The target is a mercuric ion binding protein from Acetobacteraceae.

Target sequence: MKPITRLAAALGLVLATGTMASAAEQMATLEVQNVSCVTCAPIVKRTLTRVPGVSRVAVTEGNGTATATVTFDTAKADVAALVQATTNAGFPSRAVQ

Starting nanobody, numbered sequentially along the chain: QVQLVESGGGLVQAGGSLRLSCAASGSISGAWALGWYRQAPGKQRELVAVILNRGRILYADSVEGRSTISSDNAKNTVYLQLSSLKPEDTAVYYCNAVYRPYGNGRGSPDYWGQGTQVTVSS

Folding the sequences together gives this model.
Amino acid sequence: MKPITRLAAALGLVLATGTMASAAEQMATLEVQNVSCVTCAPIVKRTLTRVPGVSRVAVTEGNGTATATVTFDTAKADVAALVQATTNAGFPSRAVQ
Amino acid sequence: QVQLVESGGGLVQAGGSLRLSCAASGSISGAWALGWYRQAPGKQRELVAVILNRGRILYADSVEGRSTISSDNAKNTVYLQLSSLKPEDTAVYYCNAVYRPYGNGRGSPDYWGQGTQVTVSS
């Protein structure tokens, strides 16, 4: 009898999980308010850069706002943590896509 | 209108310390942000340290652990203590104050001092 030979089909399960990006980086875009002074964008950039798991921050200024593009490790940070960091620094923000 | 005057720069050997001072001609107690920036030859001005009006302090990675920013509202003075100085800390250091953040594209007035030179010899 052969119930054990069905375990050969379980070998394919290893490949289905091998591409898991569980520690992969993700990119989020935030619209950031109150970016209206010469030094505001550098402060926003530093605020986001120091969030654990953040590897890259780019800030582009607009008319009293900025767009922050943030690359981060999803095992260490999430979008809510990014929004909270800028908000606590005096720059309310929201995720946009 | 506020004038800012930096002092305390100079020549120091690597590993040494300096305390920079920024005297304001008006009150700093209402400032939204008080900070220190620096510009090395051939480089863009970069953030060193900033105090935000709710007491949050941020440091650049390059000086975190080696610098302390503080303010004395009674003396209208902002300080930057630098320690374990390295040759790459050589720059003109500028004080900056921002009094009001404005939304929707309105400019926030900010003020700059003339700068004080810090030179770190190896």

All structures and changes in binding are computed predictions, not measurements.

The first candidate changes tyrosine 59 to leucine in CDR2 and arginine 106 to leucine in CDR3. Against the starting design, it has the predicted advantage. Leu59 keeps the backbone hydrogen bond to target Arg46, and neither residue at 106 makes steady contact. Binder Trp32 and Leu47 gain packing on target Ile43, which may explain the improvement. Both mutations enter the current lead.

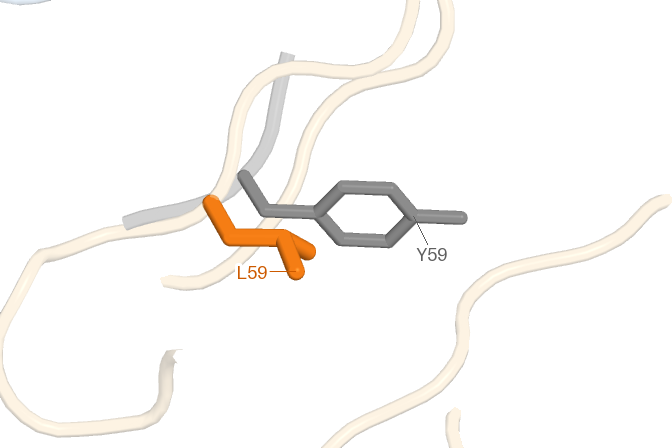
Tyrosine 59 to leucine, with no target residue near enough to draw; close-ups show old side chains gray, new ones orange and target residues blue. Each close-up shows one of several predicted models, with close polar atoms joined by dashes; the text counts only contacts that most of the models share.

Changing proline 101 to aspartate and tyrosine 102 to proline in CDR3 is expected to weaken binding. Neither original residue holds the target steadily, nor does Asp101. Pro102 packs against target Asn34 and Cys40 and forms a backbone hydrogen bond to Ser36, but binder Ser108 loses a hydrogen bond to that serine, possibly because the loop rearranges. Neither mutation is kept.

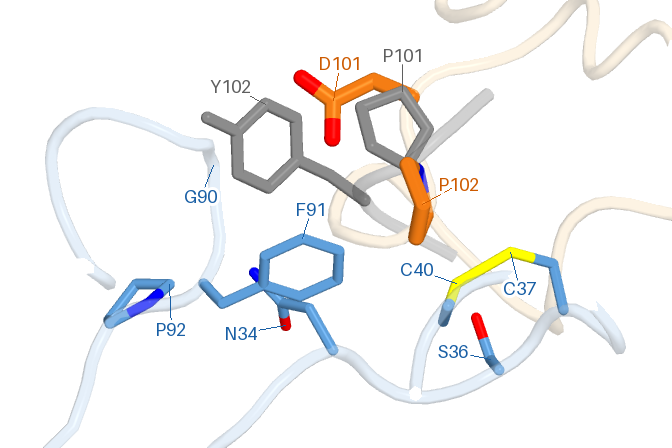
Proline 101 to aspartate and tyrosine 102 to proline, with target Asn34, Ser36 and Cys40.

For isoleucine 57 to arginine with leucine 59 back to tyrosine, both in CDR2, predicted binding moves downward. Ile57 grazes target Arg50, whereas Arg57 has no stable contact. The backbone bond from position 59 survives, but binder Leu47 no longer packs on target Ile43, a plausible cost. The lead is unchanged.

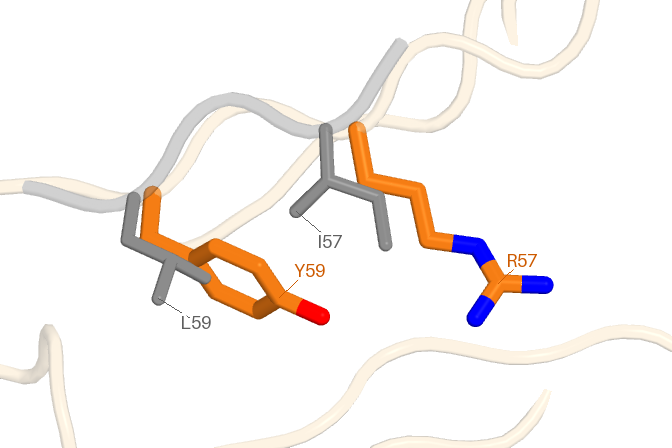
Isoleucine 57 to arginine and leucine 59 to tyrosine, with no target residue near enough to draw.

With arginine 100 changed to phenylalanine in CDR3, the candidate is predicted to be an inferior binder and is dropped. Neither side chain engages the target consistently, and binder Pro101 gains a backbone hydrogen bond to target Ser36. The contacts do not explain the decline.

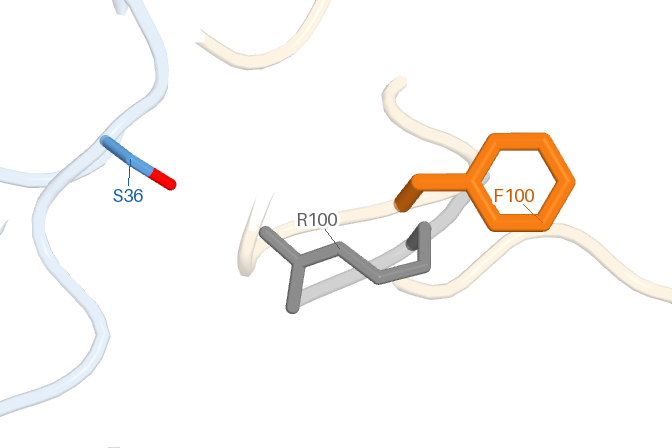
Arginine 100 to phenylalanine, with target Ser36.

With asparagine 96 changed to leucine at the base of CDR3, computed binding comes out far weaker than for the current lead. Asn96 hydrogen-bonds to target Thr39, which a leucine side chain cannot do, and the candidate has no reliable bound arrangement. Asn96 stays.

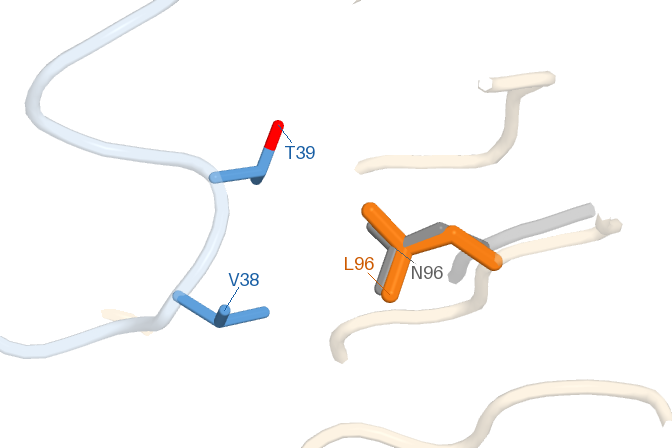
Asparagine 96 to leucine, with target Val38 and Thr39.

Changing leucine 52 to histidine in CDR2 and asparagine 96 to histidine signals a possible large loss of affinity in the model. Leu52 ordinarily packs on the nonpolar target residues Ile43 and Ala89, and Asn96 bonds to target Thr39. The candidate cannot be placed confidently, so neither histidine can be singled out, and both are discarded.

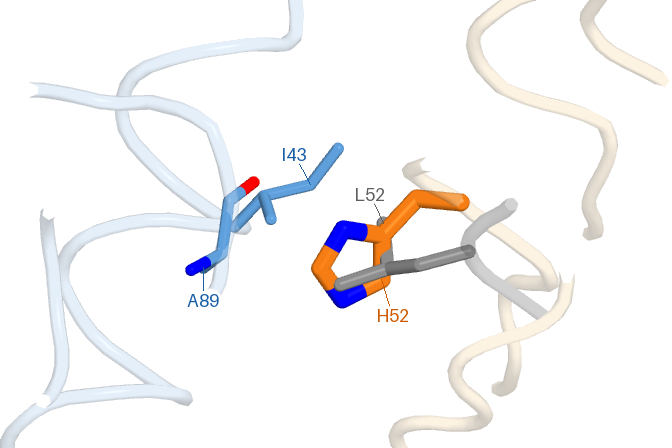
Leucine 52 to histidine, with target Ile43 and Ala89.

Tryptophan 32 to phenylalanine in CDR1, with glycine 107 to arginine in CDR3, holds a large predicted advantage over the current lead. The smaller ring retains target Phe91 and exchanges Ile43 for Gly90. Where Gly107 only brushes target Ser36, Arg107 hydrogen-bonds to the target's Cys37 backbone and forms a salt bridge with its Glu61. Better ring fit, the new polar links or both may contribute, and the pair is carried forward.

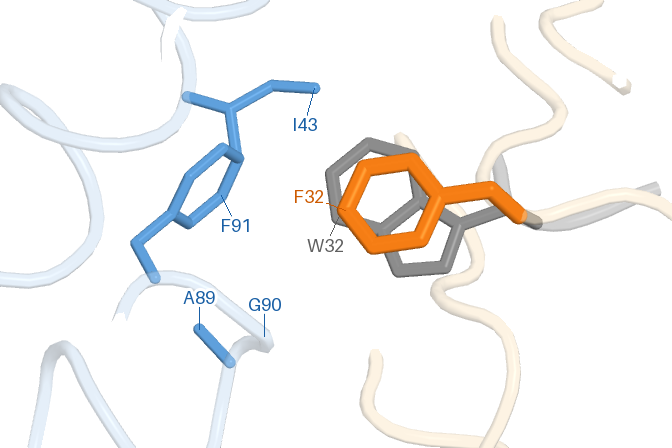
Tryptophan 32 to phenylalanine, with target Ile43, Ala89, Gly90 and Phe91.

Leucine 58 to glutamate in CDR2, with tyrosine 102 to valine, is expected to weaken binding greatly. Leu58 rests lightly on the target helix at Ile43, Arg46, Thr47 and Arg50. Glu58 packs on and hydrogen-bonds to Thr47 and pairs with Arg50, while Val102 loses the tyrosine's faint contact with target Asn34 and Ser36. Binder Leu47 and Asp110 also stop packing on target Ile43 and Val38, respectively. The candidate is set aside.

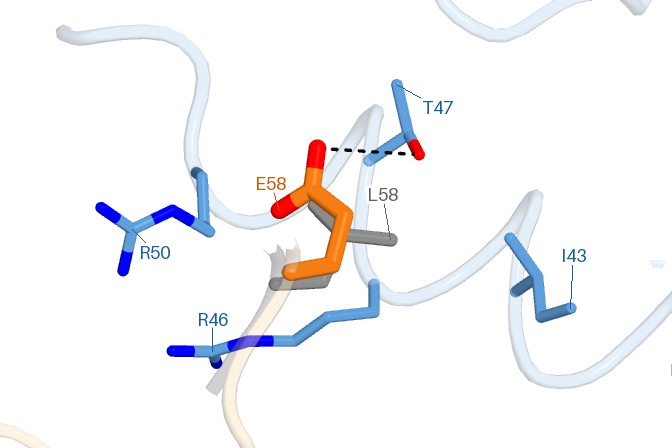
Leucine 58 to glutamate, with target Ile43, Arg46, Thr47 and Arg50.

For asparagine 96 to serine, predicted binding falls steeply, and no dependable complex emerges. Serine is polar but shorter, so the bond to target Thr39 may require asparagine's particular reach and geometry, which leucine and histidine also lack. Asn96 is retained.

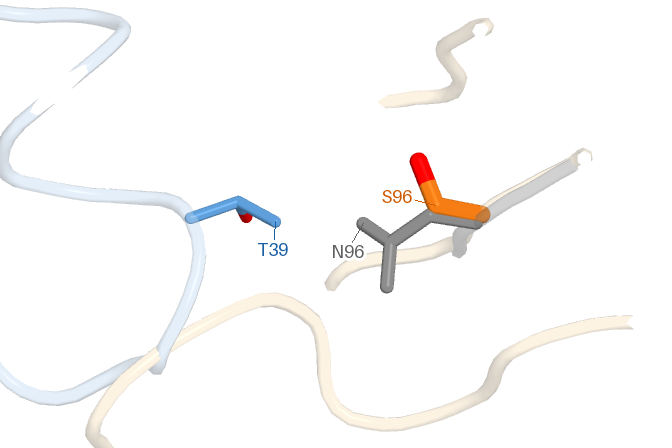
Asparagine 96 to serine, overlaid on the earlier design's pose, with target Thr39.

With leucine 58 to glutamate alone, the candidate is predicted to be a much inferior binder, so this mutation suffices without Val102. Glu58 again engages target Thr47 and Arg50, and binder Arg56 gains packing on target Ala89, but the same packing on Ile43 and Val38 disappears. The salt bridge probably cannot repay the cost of desolvating a charge and disturbing nonpolar contacts. Leu58 stays.

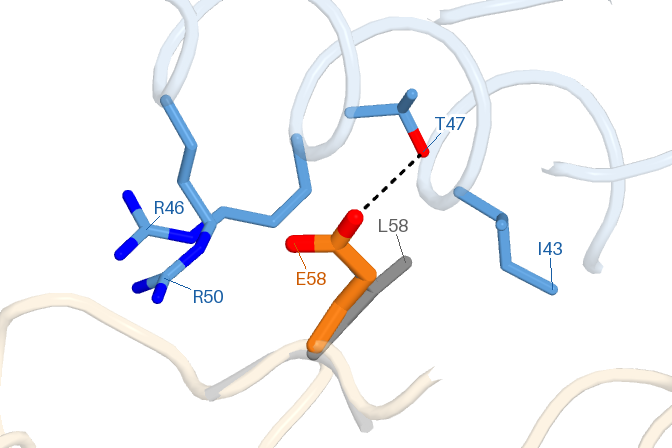
Leucine 58 to glutamate alone, with target Ile43, Arg46, Thr47 and Arg50.

With leucine 59 to methionine and serine 108 to proline in CDR3, modelled binding comes out weaker than for the current lead. Met59 preserves the backbone bond to target Arg46. Pro108, which lacks an amide hydrogen, packs on target Ser36 and Cys37 but gives up the backbone bond to Ser36. Binder Pro101 acquires such a bond, while binder Val50 leaves target Ile43. Either loss could matter, and neither mutation is adopted.

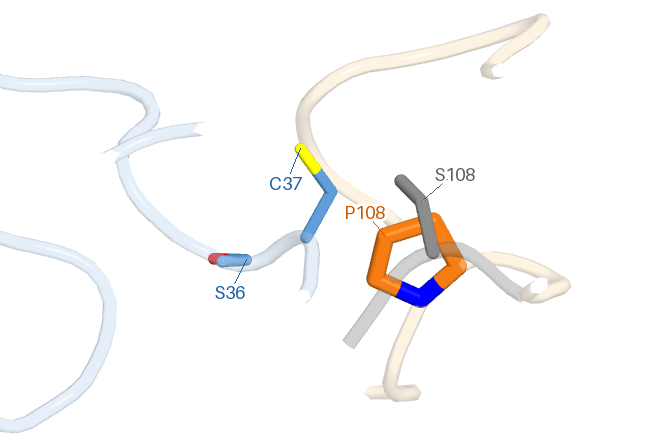
Serine 108 to proline, with target Ser36 and Cys37.

Serine 108 to phenylalanine signals a possible affinity gain in the model. Phe108 keeps the backbone bond to target Ser36 and adds packing on Asn34 and Ser36, suggesting that the ring usefully covers this loop. Binder Leu106 gains a backbone bond to Ser36 and Leu58 packs on target Arg50, although Asp110 releases target Val38. This candidate becomes the current lead.

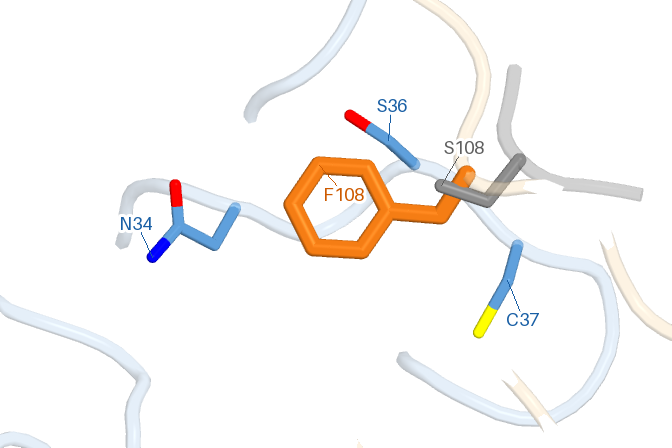
Serine 108 to phenylalanine, with target Asn34, Ser36 and Cys37.

Against arginine 107 to phenylalanine with phenylalanine 108 to threonine, the current lead keeps the predicted advantage and stays. Arg107 by now only skims target residues 36 to 38, whereas Phe107 packs on target Asn34, Cys37, Cys40 and Phe91. Thr108, however, loses the packing and backbone bond at Ser36. Binder Arg100 and Asp110 gain hydrogen bonds, but CDR2 loses packing on target Ile43 and Asn88. The losses appear to outweigh the gains.

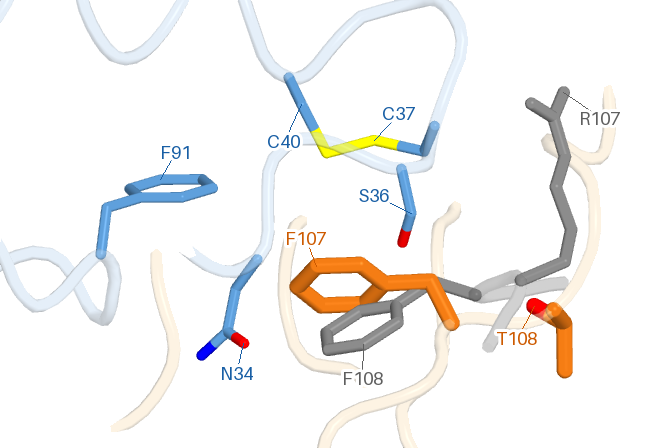
Arginine 107 to phenylalanine and phenylalanine 108 to threonine, the old binder overlaid on the new pose, with target Asn34, Ser36, Cys37 and Phe91.

Asparagine 53 to alanine in CDR2, with arginine 100 to histidine, is expected to leave binding about unchanged. The original residues make only glancing contact around target Gly90, and their replacements make none that persists, while binder Leu47 gains packing on target Arg46. Both positions seem peripheral, and the lead stands.

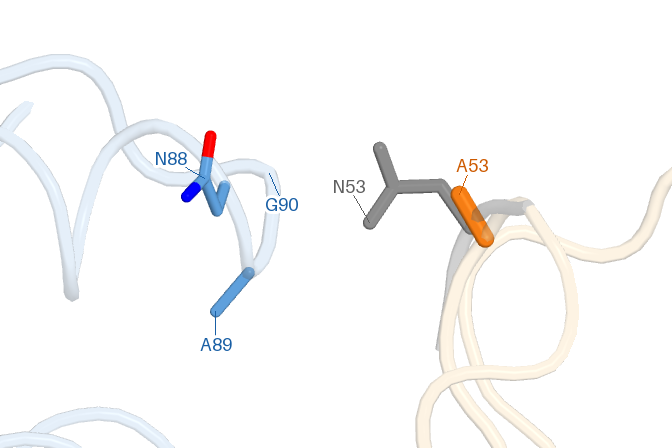
Asparagine 53 to alanine, with target Asn88, Ala89 and Gly90.

For arginine 107 to valine with phenylalanine 108 to serine, predicted binding declines. Val107 just reaches target Ser36, and Ser108 keeps its backbone bond but lacks the ring's packing. Binder Asp110 regains target Val38, but Leu106 loses its bond to Ser36, and Leu58 loses target Ile43 and Arg50. This largely reverses the changes seen with Phe108, though Val107 may also contribute. The pair is dropped.

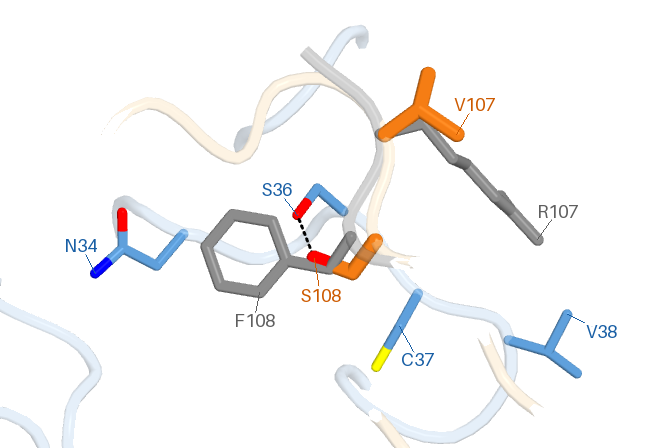
Arginine 107 to valine and phenylalanine 108 to serine, with target Asn34, Ser36, Cys37 and Val38.

With leucine 58 to threonine and arginine 107 to serine, the candidate is predicted to be a far poorer binder. Leu58 spans target Ile43, Arg46 and Arg50, whereas the shorter Thr58 packs only on Arg46. Ser107 merely grazes target Ser36, and binder Leu47 loses target Ile43. Reduced helix coverage is a likely cause, although the mutations are not separated. Neither is kept.

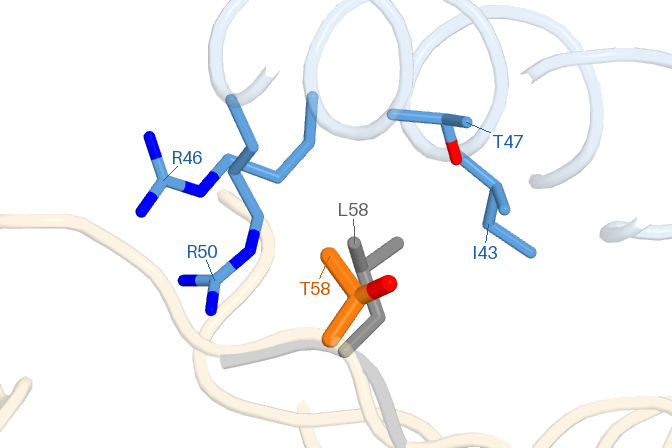
Leucine 58 to threonine, with target Ile43, Arg46, Thr47 and Arg50.

The best design overall carries Phe32, Leu59, Leu106, Arg107 and Phe108. It has a confidently modelled interface and is predicted to bind far better than the starting nanobody.

Final sequence: QVQLVESGGGLVQAGGSLRLSCAASGSISGAFALGWYRQAPGKQRELVAVILNRGRILLADSVEGRSTISSDNAKNTVYLQLSSLKPEDTAVYYCNAVYRPYGNGLRFPDYWGQGTQVTVSS

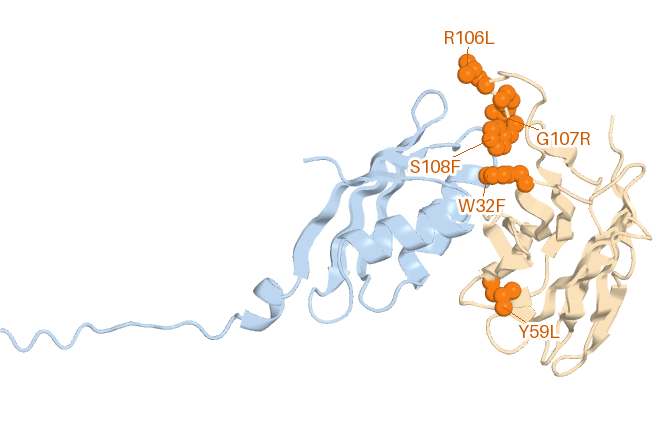
The final complex, with the target pale blue, the binder pale orange and side chains that differ from the start as orange spheres.

Against this target, the predictions favor nonpolar coverage of its Ile43 by binder Leu47, Val50, Leu52 and Leu58. Binder Asp61 and Glu64 supply negative charge for target Arg46, which also bonds to the backbone at position 59. Target Thr39 takes a hydrogen bond from Asn96 and aromatic packing from Tyr37 and Trp112, while binder Phe32 and Arg56 cover target Gly90, Phe91 and Asn88. At the target's Asn34 to Cys37 loop, the favored binder offers Val98, an aromatic ring at 108 and backbone bonds from 106 and 108. Arginine is favored at 107, though it is never tested alone and its polar contacts do not persist.

The predictions argue against replacing Asn96, putting glutamate at 58 and, less directly, shortening Leu58 or placing proline at 102 or 108. New contacts, even salt bridges, do not improve predicted binding in candidates that give up packing on target Ile43.